The target is a bacterial glutathione S-transferase-like protein.

Target sequence: MPILWSFRRCPYAMRARLAIDASQQQVELREILLRDKPDRFIAVSPKATVPVLQCDEGKIIEESRDIMFWALKRNDPEGWLDIWRQNPAYVTAFLDRLDGAFKTNLDRYKYASRYDADAALKHRDAGVVFIAELDNILAQKPALSGDRLGVLDFACLPFIRQFRIADSMWFDKQNWLALHKWLQTFLTSSRFERVMKKYSPWHEGEQGVDFP

Starting minibinder sequence: SAIEELLKALELTEEEKEELLKKALDEISSLVPEEFKEAAKNIMKAFKENMDEIYKELKEANDSTIDEKLDDLDNIVYSAFYYIQKYNPDFKFQ

Predicted complex (target, then binder):
């Protein structure tokens, strides 16, 4: 059984859990604490960043995007990869913008918000460019991935949630009607509830949790 | 590091938090090069003020708010590391 090293509140780890849930892949989930990473985890992935998928054949997958595609290529009953199969270049470019410039500005916004208010607002404004584009797409289509939620939606949602958490009072006042509905639908969904379930931190010698 | 140990907030007594916070401020001071003493003082001040605030909020948190407060705690700690690295580029954190 593949092993997923996970931290519940990490948005990258949330992407992995979402795709594994939707693909109906069975993994042993090992919850970790960022402040107390098990020696076995560090031995598997010296970078010591979650998520990490340890495959049965010994392959280690350390990028959340690659874990999502690993799961969905094995089984995709909800069609999350339909948009990727139709237009792989579009999906790749979209995910590169999300994981690149947007993620950089999200991190800098969060890190500056308590230390340098002017820098924080600069990074928030840069991140808003991408968020406003998402709202425009969602005003025209039911989901970023097309007629239904798919890989683009679930790649974004954990990070849009993080952007909101940085200043939820400000975020909730923005006139992004379609995006707010899309985010709120996710945050109240049974899927979000399942992937955000709390598990005890894994310790050496313990069996992890069957996930999903 | 004492800075990382403060992430264990829910597992620490008030005395342990105070002791670790004092050690964490000393760590910040030592990790920022001497030529950036004023930057170190600013990082230490912001860290202390934010840690004092978040510990108070964690005491008041319930099941519906605890995740957001723990995210804030993570942010305070990792922001300190990010700003230390700004003045000490060889500093690495997990």
């Amino acid at each position: 059984m593949p092993i997923l090293w996970s931290f519940r509140r990490c948005p990258y780890a949330m992407r992995a859990r979402l795709a594994i849930d939707a693909s109906q892949q069975q993994v042993e989930l090992r919850e970790i604490l960022l402040r107390d990473k098990p020696d076995r985890f560090i031995a598997v992935s010296p970078k010591a960043t979650v998520p990490v998928l340890q495959c049965d054949e010994g392959k280690i997958i350390e990028e959340s995007r690659d874990i999502m595609f690993w799961a969905l290529k094995r089984n995709d009953p909800e069609g999350w990869l339909d948009i990727w199969r139709q237009n792989p270049a579009y999906v790749t470019a979209f995910l590169d913008r999300l994981d690149g410039a947007f993620k950089t500005n999200l991190d800098r916004y969060k890190y500056a918000s308590r230390y340098d208010a002017d820098a924080a607002l600069k990074h928030r404004d840069a991140g808003v460019v991408f968020i406003a584009e998402l709202d425009n797409i969602l005003a025209q289509k039911p989901a970023l991935s097309g007629d239904r939620l798919g890989v683009l939606d679930f790649a974004c949602l954990p990070f849009i949630r993080q952007f909101r958490i940085a200043d939820s009072m400000w975020f909730d006042k923005q006139n992004w009607l379609a995006l707010h509905k899309w985010l709120q639908t996710f945050l109240t969904s049974s899927r979000f509830e399942r992937v955000m379930k709390k598990y005890s931190p894994w310790h050496e010698g313990e069996q992890g949790v069957d996930f999903p | 590091s004492a800075i990382e140990e403060l992430l264990k907030a829910l597992e620490l007594t008030e005395e342990e938090k105070e002791e670790l916070l004092k050690k964490a401020l000393d760590e910040i001071s030592s990790l920022v090069p001497e030529e950036f003493k004023e930057a170190a003082k600013n990082i230490m001040k912001a860290f202390k003020e934010n840690m004092d605030e978040i510990y108070k909020e964690l005491k008041e948190a319930n099941d519906s708010t605890i995740d957001e407060k723990l995210d804030d705690l993570d942010n305070i700690v990792y922001s300190a590391f990010y700003y230390i690295q700004k003045y000490n580029p060889d500093f690495k954190f997990q």

All structures and binding outcomes here are computed predictions, not measurements.

The first variant changes the binder with Lys8Ala, Asp72Gln and Tyr83Met, and is expected to enhance affinity. Ala8 still rests against target Arg35, Gln72 gives up a salt bridge to target Arg114, and Met83 stays on target Tyr115 while leaving Ala112. Elsewhere, binder Asn75 and Ile76 lose hydrogen bonds, but Ile43, Glu68 and Asp71 gain contacts with target Tyr115, Ile165 and Gln162, respectively. Those gains may outweigh the losses. This variant becomes the template, the design on which further changes are made.

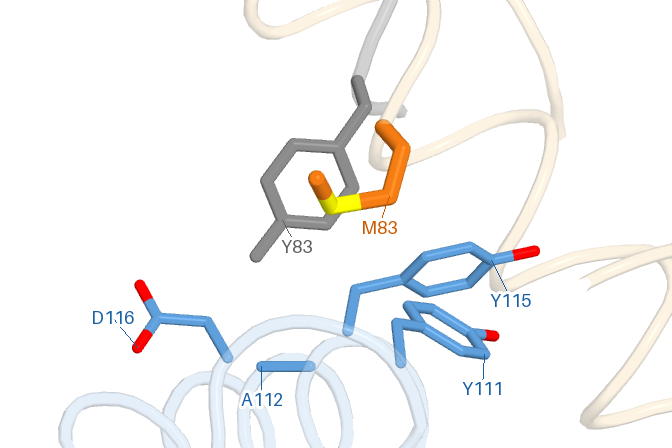
Tyr83Met beside target Tyr111, Ala112, Tyr115 and Asp116, with the old side chain gray, the new one orange and target residues blue. Each close-up shows one of several predicted models, with close polar atoms joined by dashes; the discussion ignores those that don't recur across predictions.

Tyr82Asp, Met83Tyr and Lys86Glu together are expected to reduce affinity sharply. In the template, Tyr82 and Met83 lie against target Tyr111 and Tyr115, while Lys86 has no stable partner. The variant cannot be placed reliably on the target. Since the starting design tolerates Tyr83, the new acids are the likelier cause, particularly Asp82, which replaces an aromatic contact with a charge.

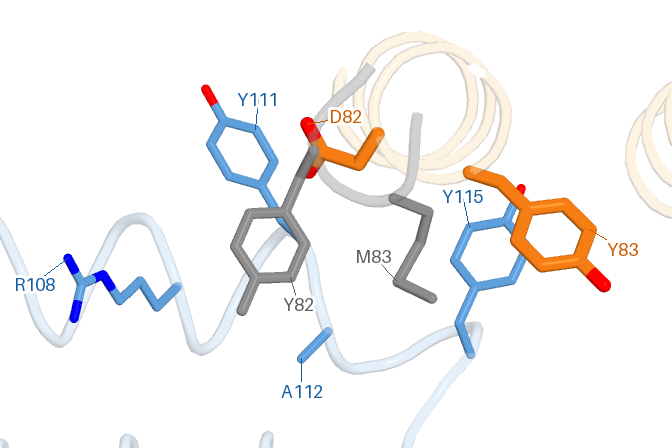
Met83Tyr and Tyr82Asp with target Arg108, Tyr111, Ala112 and Tyr115.

With Glu4Asp, Ile76Asp and Ser79Met, a large reduction in affinity is expected. Binder Glu4 only grazes target Arg35, but Ile76 leans on target Arg114, and Ser79 nestles against target Tyr111 and Tyr115, hydrogen bonding to the former's backbone. No dependable binding arrangement emerges for the variant. Methionine may be too bulky here, and aspartate may be a poor substitute for isoleucine's nonpolar surface.

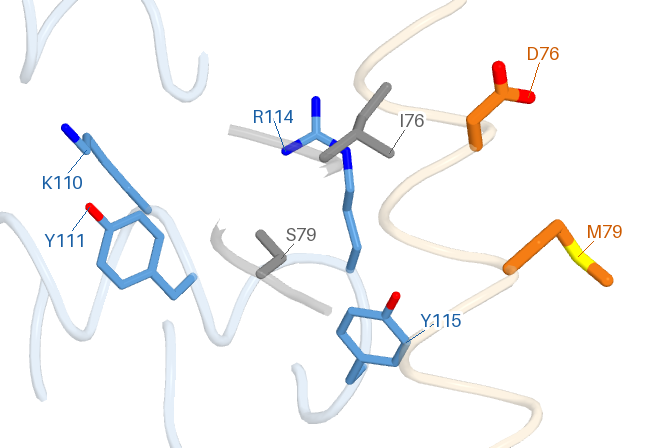
Ser79Met and Ile76Asp overlaid on the template's pose, with target Lys110, Tyr111, Arg114 and Tyr115.

Next come Ala8Val, Asp71Val and Gln72Tyr, which are expected to reduce affinity greatly. The template's Asp71 forms salt bridges with target Arg9 and Arg161, hydrogen bonds to Gln162 and touches Ile165. Valine cannot make those polar interactions, which probably matters more than the lighter contacts at binder positions 8 and 72. The modelled complex is too uncertain to confirm this.

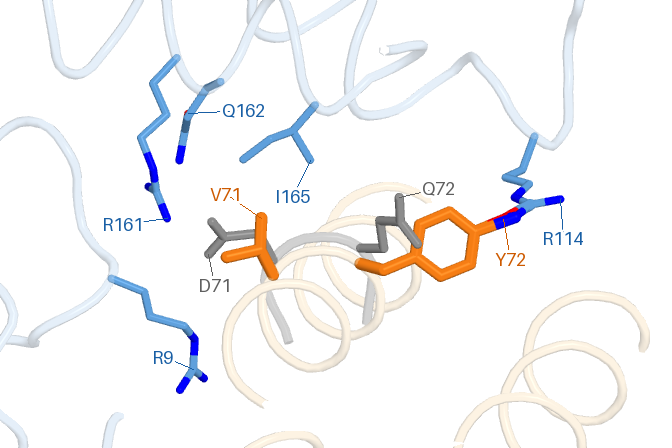
Asp71Val and Gln72Tyr among target Arg9, Arg114, Arg161, Gln162 and Ile165.

Combining Glu11Asp, Ser79Gly and Asp90Lys is expected to enhance affinity greatly. Asp11 loses the salt bridge to target Arg35, Gly79 loses serine's hydrogen bond and only skims target Tyr111 and Tyr115, and loop position 90 has no steady contact either way. Nearby, however, binder Ile76 gains a backbone hydrogen bond to target Tyr115, while Tyr82 and Met83 reach target Arg108 and Asp116. Glycine may let the binder's fourth helix settle closer, though its effect is not isolated. All three changes pass into the template.

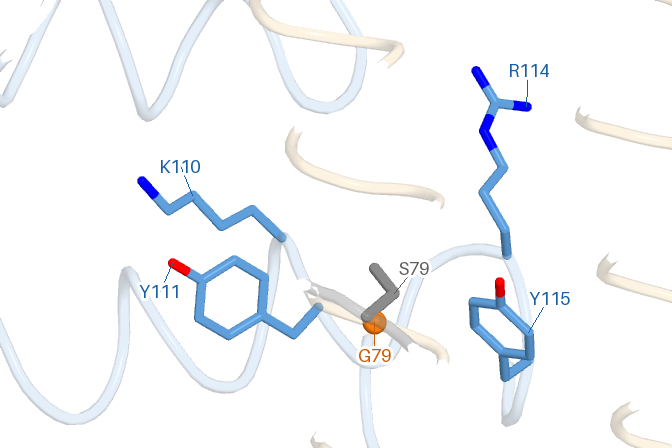
Ser79Gly with target Lys110, Tyr111, Arg114 and Tyr115.

On this template, Phe47Arg, Asp71Gly and Asp74Tyr are expected to reduce affinity severely. Both binder aspartates pair with target Arg9, and Asp71 also with Arg161, whereas Phe47 just brushes target Tyr115. The variant has no trustworthy placement, plausibly because it strips away acids that complement this positively charged patch.

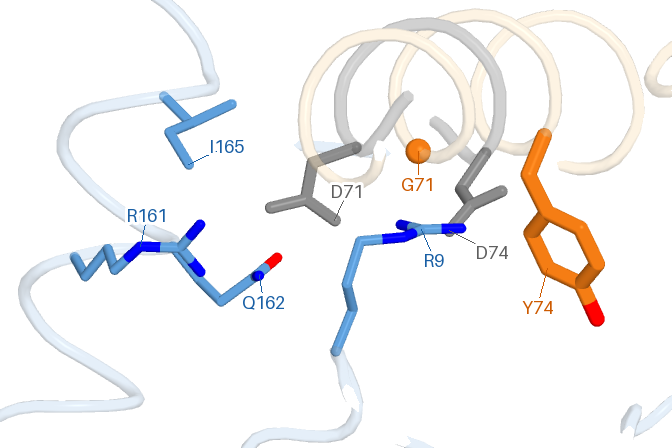
Asp71Gly and Asp74Tyr overlaid on the template's pose, with target Arg9, Arg161, Gln162 and Ile165.

For Asp74Ser, Ala80Leu and Phe93Gly, the expectation is much lower affinity. Ser74 cannot keep the salt bridge to target Arg9, and Gly93 drops a faint contact with target Tyr111. Leu80, despite its size, touches target Tyr115 less than alanine does. Binder Phe47 and Met83 pick up contacts with target Tyr115 and Ala112, but Met83 leaves Asp116. The lost charge pair and a poorer fit at position 80 are both plausible causes.

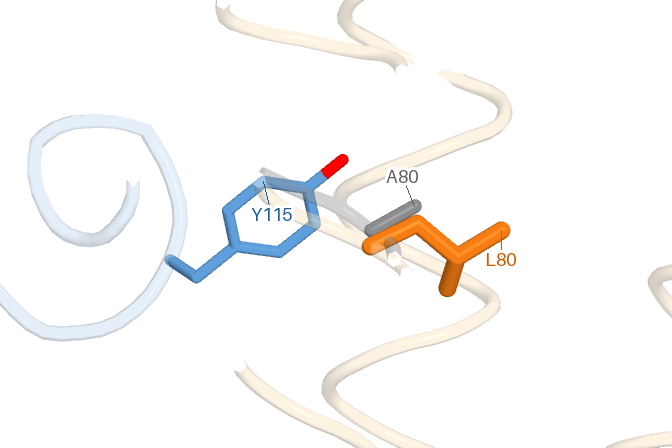
Ala80Leu next to target Tyr115.

The variant carrying Glu4Leu, Ala8Lys and Asp63Glu is expected to leave affinity about the same. Leu4 and Lys8, in the binder's first helix, make fuller contact with target Arg35, while loop residue Glu63 loses a marginal touch on target Lys198. Extra packing around Arg35 seems to be worth little, and the template stays as it is.

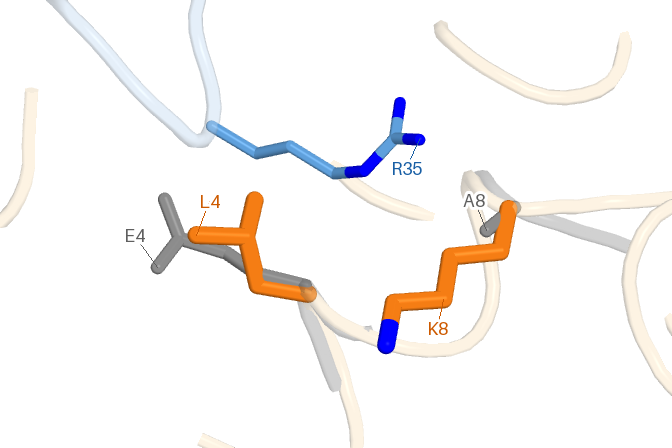
Glu4Leu and Ala8Lys around target Arg35.

Introducing Glu68Gly, Gln72Arg and Tyr78Val is expected to reduce affinity. Gly68 gives up most of glutamate's contact with target Ile165, and Arg72 brings a positive charge close to target Arg114. Val78 still meets target Tyr111, though with a smaller side chain. Charge repulsion and thinner packing could both contribute.

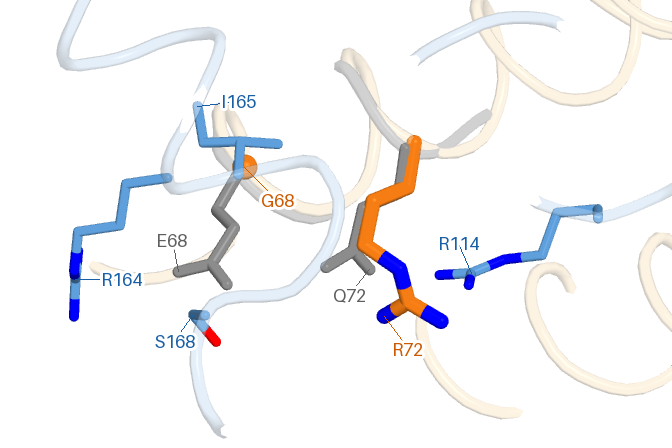
Glu68Gly and Gln72Arg with target Arg114, Arg164, Ile165 and Ser168.

After Asp11Glu, Thr13Ser and Asp71Glu, predicted affinity is essentially unchanged, so the template is kept. Binder positions 11 and 13 make no lasting contact before or after. Glu71 preserves the salt bridge to target Arg161 and the hydrogen bond to Gln162, but now simply lies against Arg9, on which binder Asp67 no longer rests. The longer acid apparently does enough of aspartate's job.

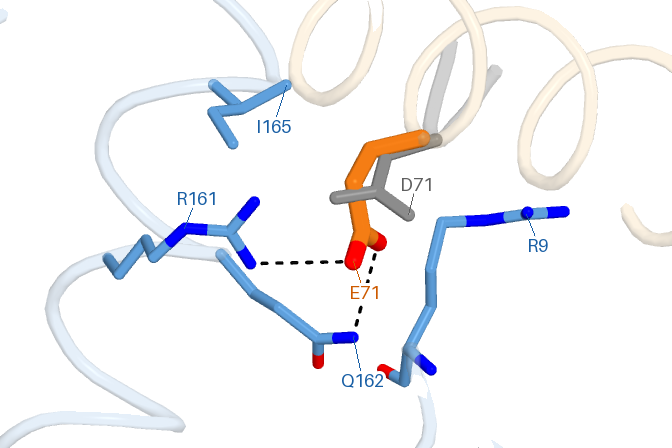
Asp71Glu among target Arg9, Arg161, Gln162 and Ile165.

Ala8Lys, Met44Lys and Met83Gln are expected to have little net effect on affinity and are not carried forward. Lys8 settles on target Arg35, and position 44 stays out of the interface. Gln83 remains against target Tyr115 and trades contact with Asp116 for a hydrogen bond to the Tyr111 backbone. Meanwhile, binder Tyr82 loses its packing with target Arg108 and Ala112, so gains and losses may cancel.

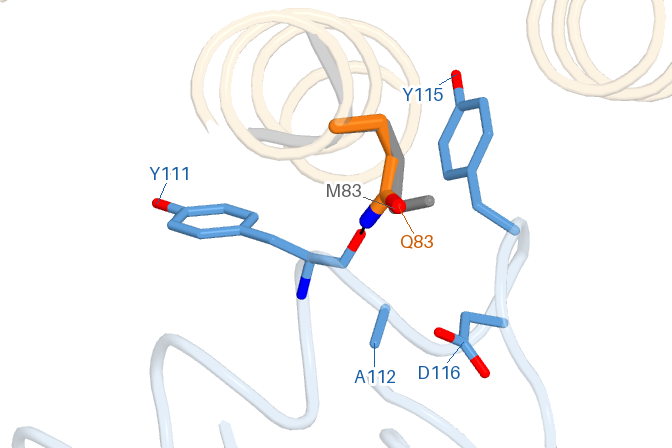
Met83Gln with target Tyr111, Ala112, Tyr115 and Asp116.

With Ala8Lys, Leu70Met and Asp71Glu, affinity is expected to hold steady, and the template stands. Lys8 hardly reaches target Arg35 this time, and Met70 takes over leucine's place against target Arg9. Glu71 again keeps the salt bridge to target Arg161 but not the one to Arg9. Binder positions 70 and 71 both appear to accept a longer side chain of similar chemistry.

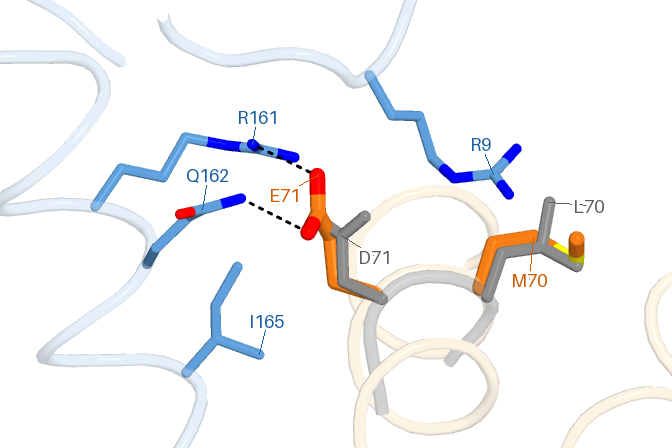
Asp71Glu and Leu70Met beside target Arg9, Arg161, Gln162 and Ile165.

The combination of Ile43Leu, Asp71Glu and Asp74Pro is expected to reduce affinity drastically. No reliable complex is obtained. Glu71 is tolerated in other variants, and Ile43Leu is a conservative change beside target Tyr115, so suspicion falls on Pro74. It removes an acid that pairs with target Arg9 and, lacking a backbone amide hydrogen, may distort the binder's main contact helix.

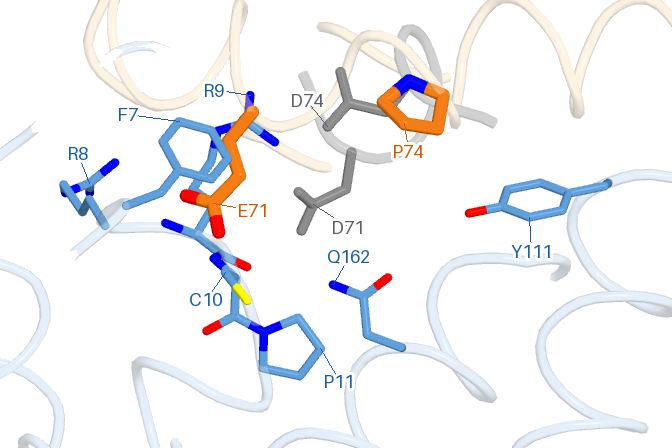
Asp71Glu and Asp74Pro overlaid on the template's pose, with target Phe7, Arg8, Arg9, Tyr111 and Gln162.

Phe47Met, Leu70Asn and Tyr82Trp bring a steep drop in expected affinity. Met47 makes fuller contact with target Tyr115, Asn70 remains on target Arg9, and Trp82 meets target Arg108, Tyr111 and Ala112 just as tyrosine does. The contacts do not explain this result.

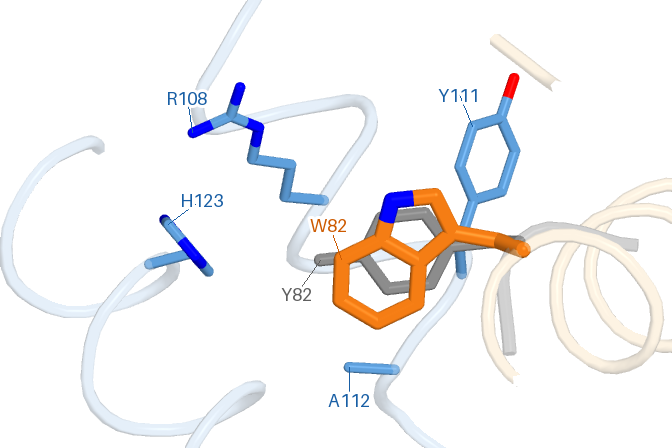
Tyr82Trp with target Arg108, Tyr111, Ala112 and His123.

Another variant joins Phe47Glu, Gln72Met and Tyr78Phe, and is expected to reduce affinity substantially. In the template, Phe47 and Gln72 lightly touch target Tyr115 and Ile165, and Tyr78 lies on target Tyr111. The variant's placement is too uncertain to read new contacts. Every variant replacing Phe47 fares much worse, hinting that its ring supports the binder's own fold, although the accompanying changes could be responsible.

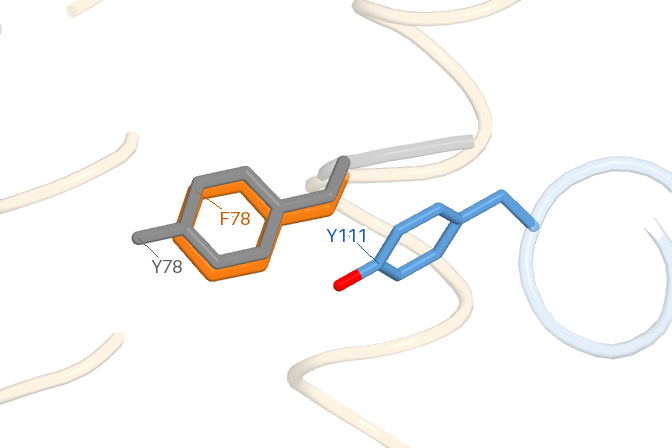
Tyr78Phe next to target Tyr111.

Making Glu4Leu, Glu19Lys and Asp74Glu is expected to preserve affinity, with no update to the template. Leu4 loses a faint contact with target Arg35 as binder Ala8 gains a firmer one, and position 19 has no steady partner. Glu74 keeps the salt bridge to target Arg9 and also reaches Phe7. Set against the serine, tyrosine and proline variants, this suggests that charge matters more than exact length at position 74.

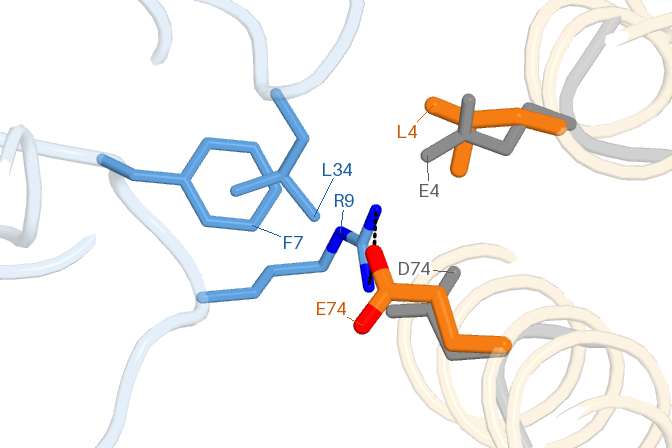
Asp74Glu and Glu4Leu with target Phe7, Arg9 and Leu34.

Together, Ile43Val, Asn75Tyr and Ile76Thr are expected to reduce affinity. Val43 stays on target Tyr115, and Tyr75 adds target Ile165 and Ala166 to its contact with Lys110. Thr76 retains the backbone hydrogen bond to target Tyr115 but no longer leans on Arg114. Binder Asp71 also loses its hydrogen bond to target Gln162, and Lys86 its salt bridge to target Asp116. These losses seem to outweigh the gains, which include new contacts from binder Asn50 and Met83.

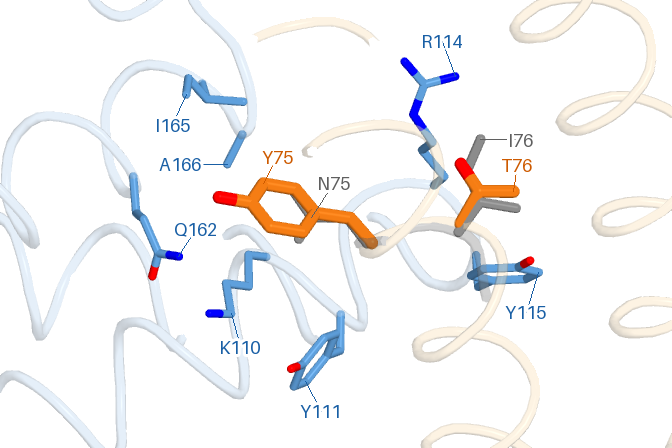
Asn75Tyr and Ile76Thr among target Lys110, Arg114, Tyr115, Gln162, Ile165 and Ala166.

The best design overall is the template carrying Lys8Ala, Glu11Asp, Asp72Gln, Ser79Gly, Tyr83Met and Asp90Lys, which is expected to have much higher affinity than the start.

Final sequence: SAIEELLAALDLTEEEKEELLKKALDEISSLVPEEFKEAAKNIMKAFKENMDEIYKELKEANDSTIDEKLDQLDNIVYGAFYMIQKYNPKFKFQ

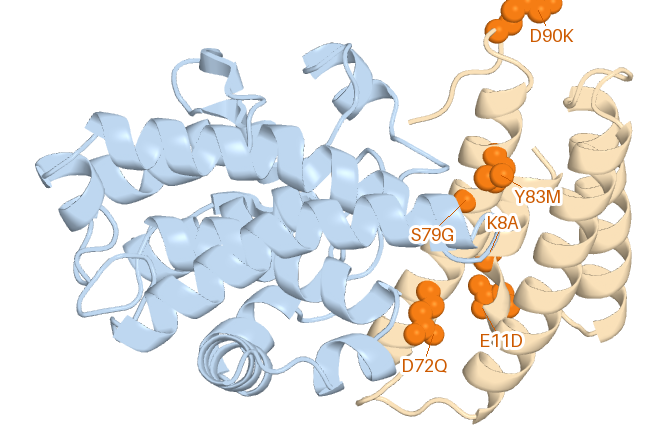
The final complex, with the target pale blue, the binder pale orange and side chains that differ from the start as orange spheres.

Against this target, the predictions favor a binder whose fourth helix presents acids followed by a close-fitting, largely nonpolar surface. Because changes come in groups, each position's role is an inference. Binder Asp67, Asp71 and Asp74 complement the patch formed by target Arg8, Arg9 and Arg161. Glutamate serves about as well at 71 or 74, and leucine or methionine suits position 70.

Around target Tyr111, Arg114 and Tyr115, the favored binder has small residues, Gly79 and Ala80, framed by Ile76, Tyr78, Tyr82 and methionine or glutamine at 83. Binder Ile43 and Ala46 add packing from the third helix, where Phe47 seems worth keeping, and Lys86 pairs with target Asp116. Contacts with target Arg35 appear dispensable. The predictions disfavor losing the acids at binder positions 71 and 74, adding bulk at 79 or 80, putting acids at 76 or 82, placing a positive charge beside target Arg114, and interrupting the contact helix with proline.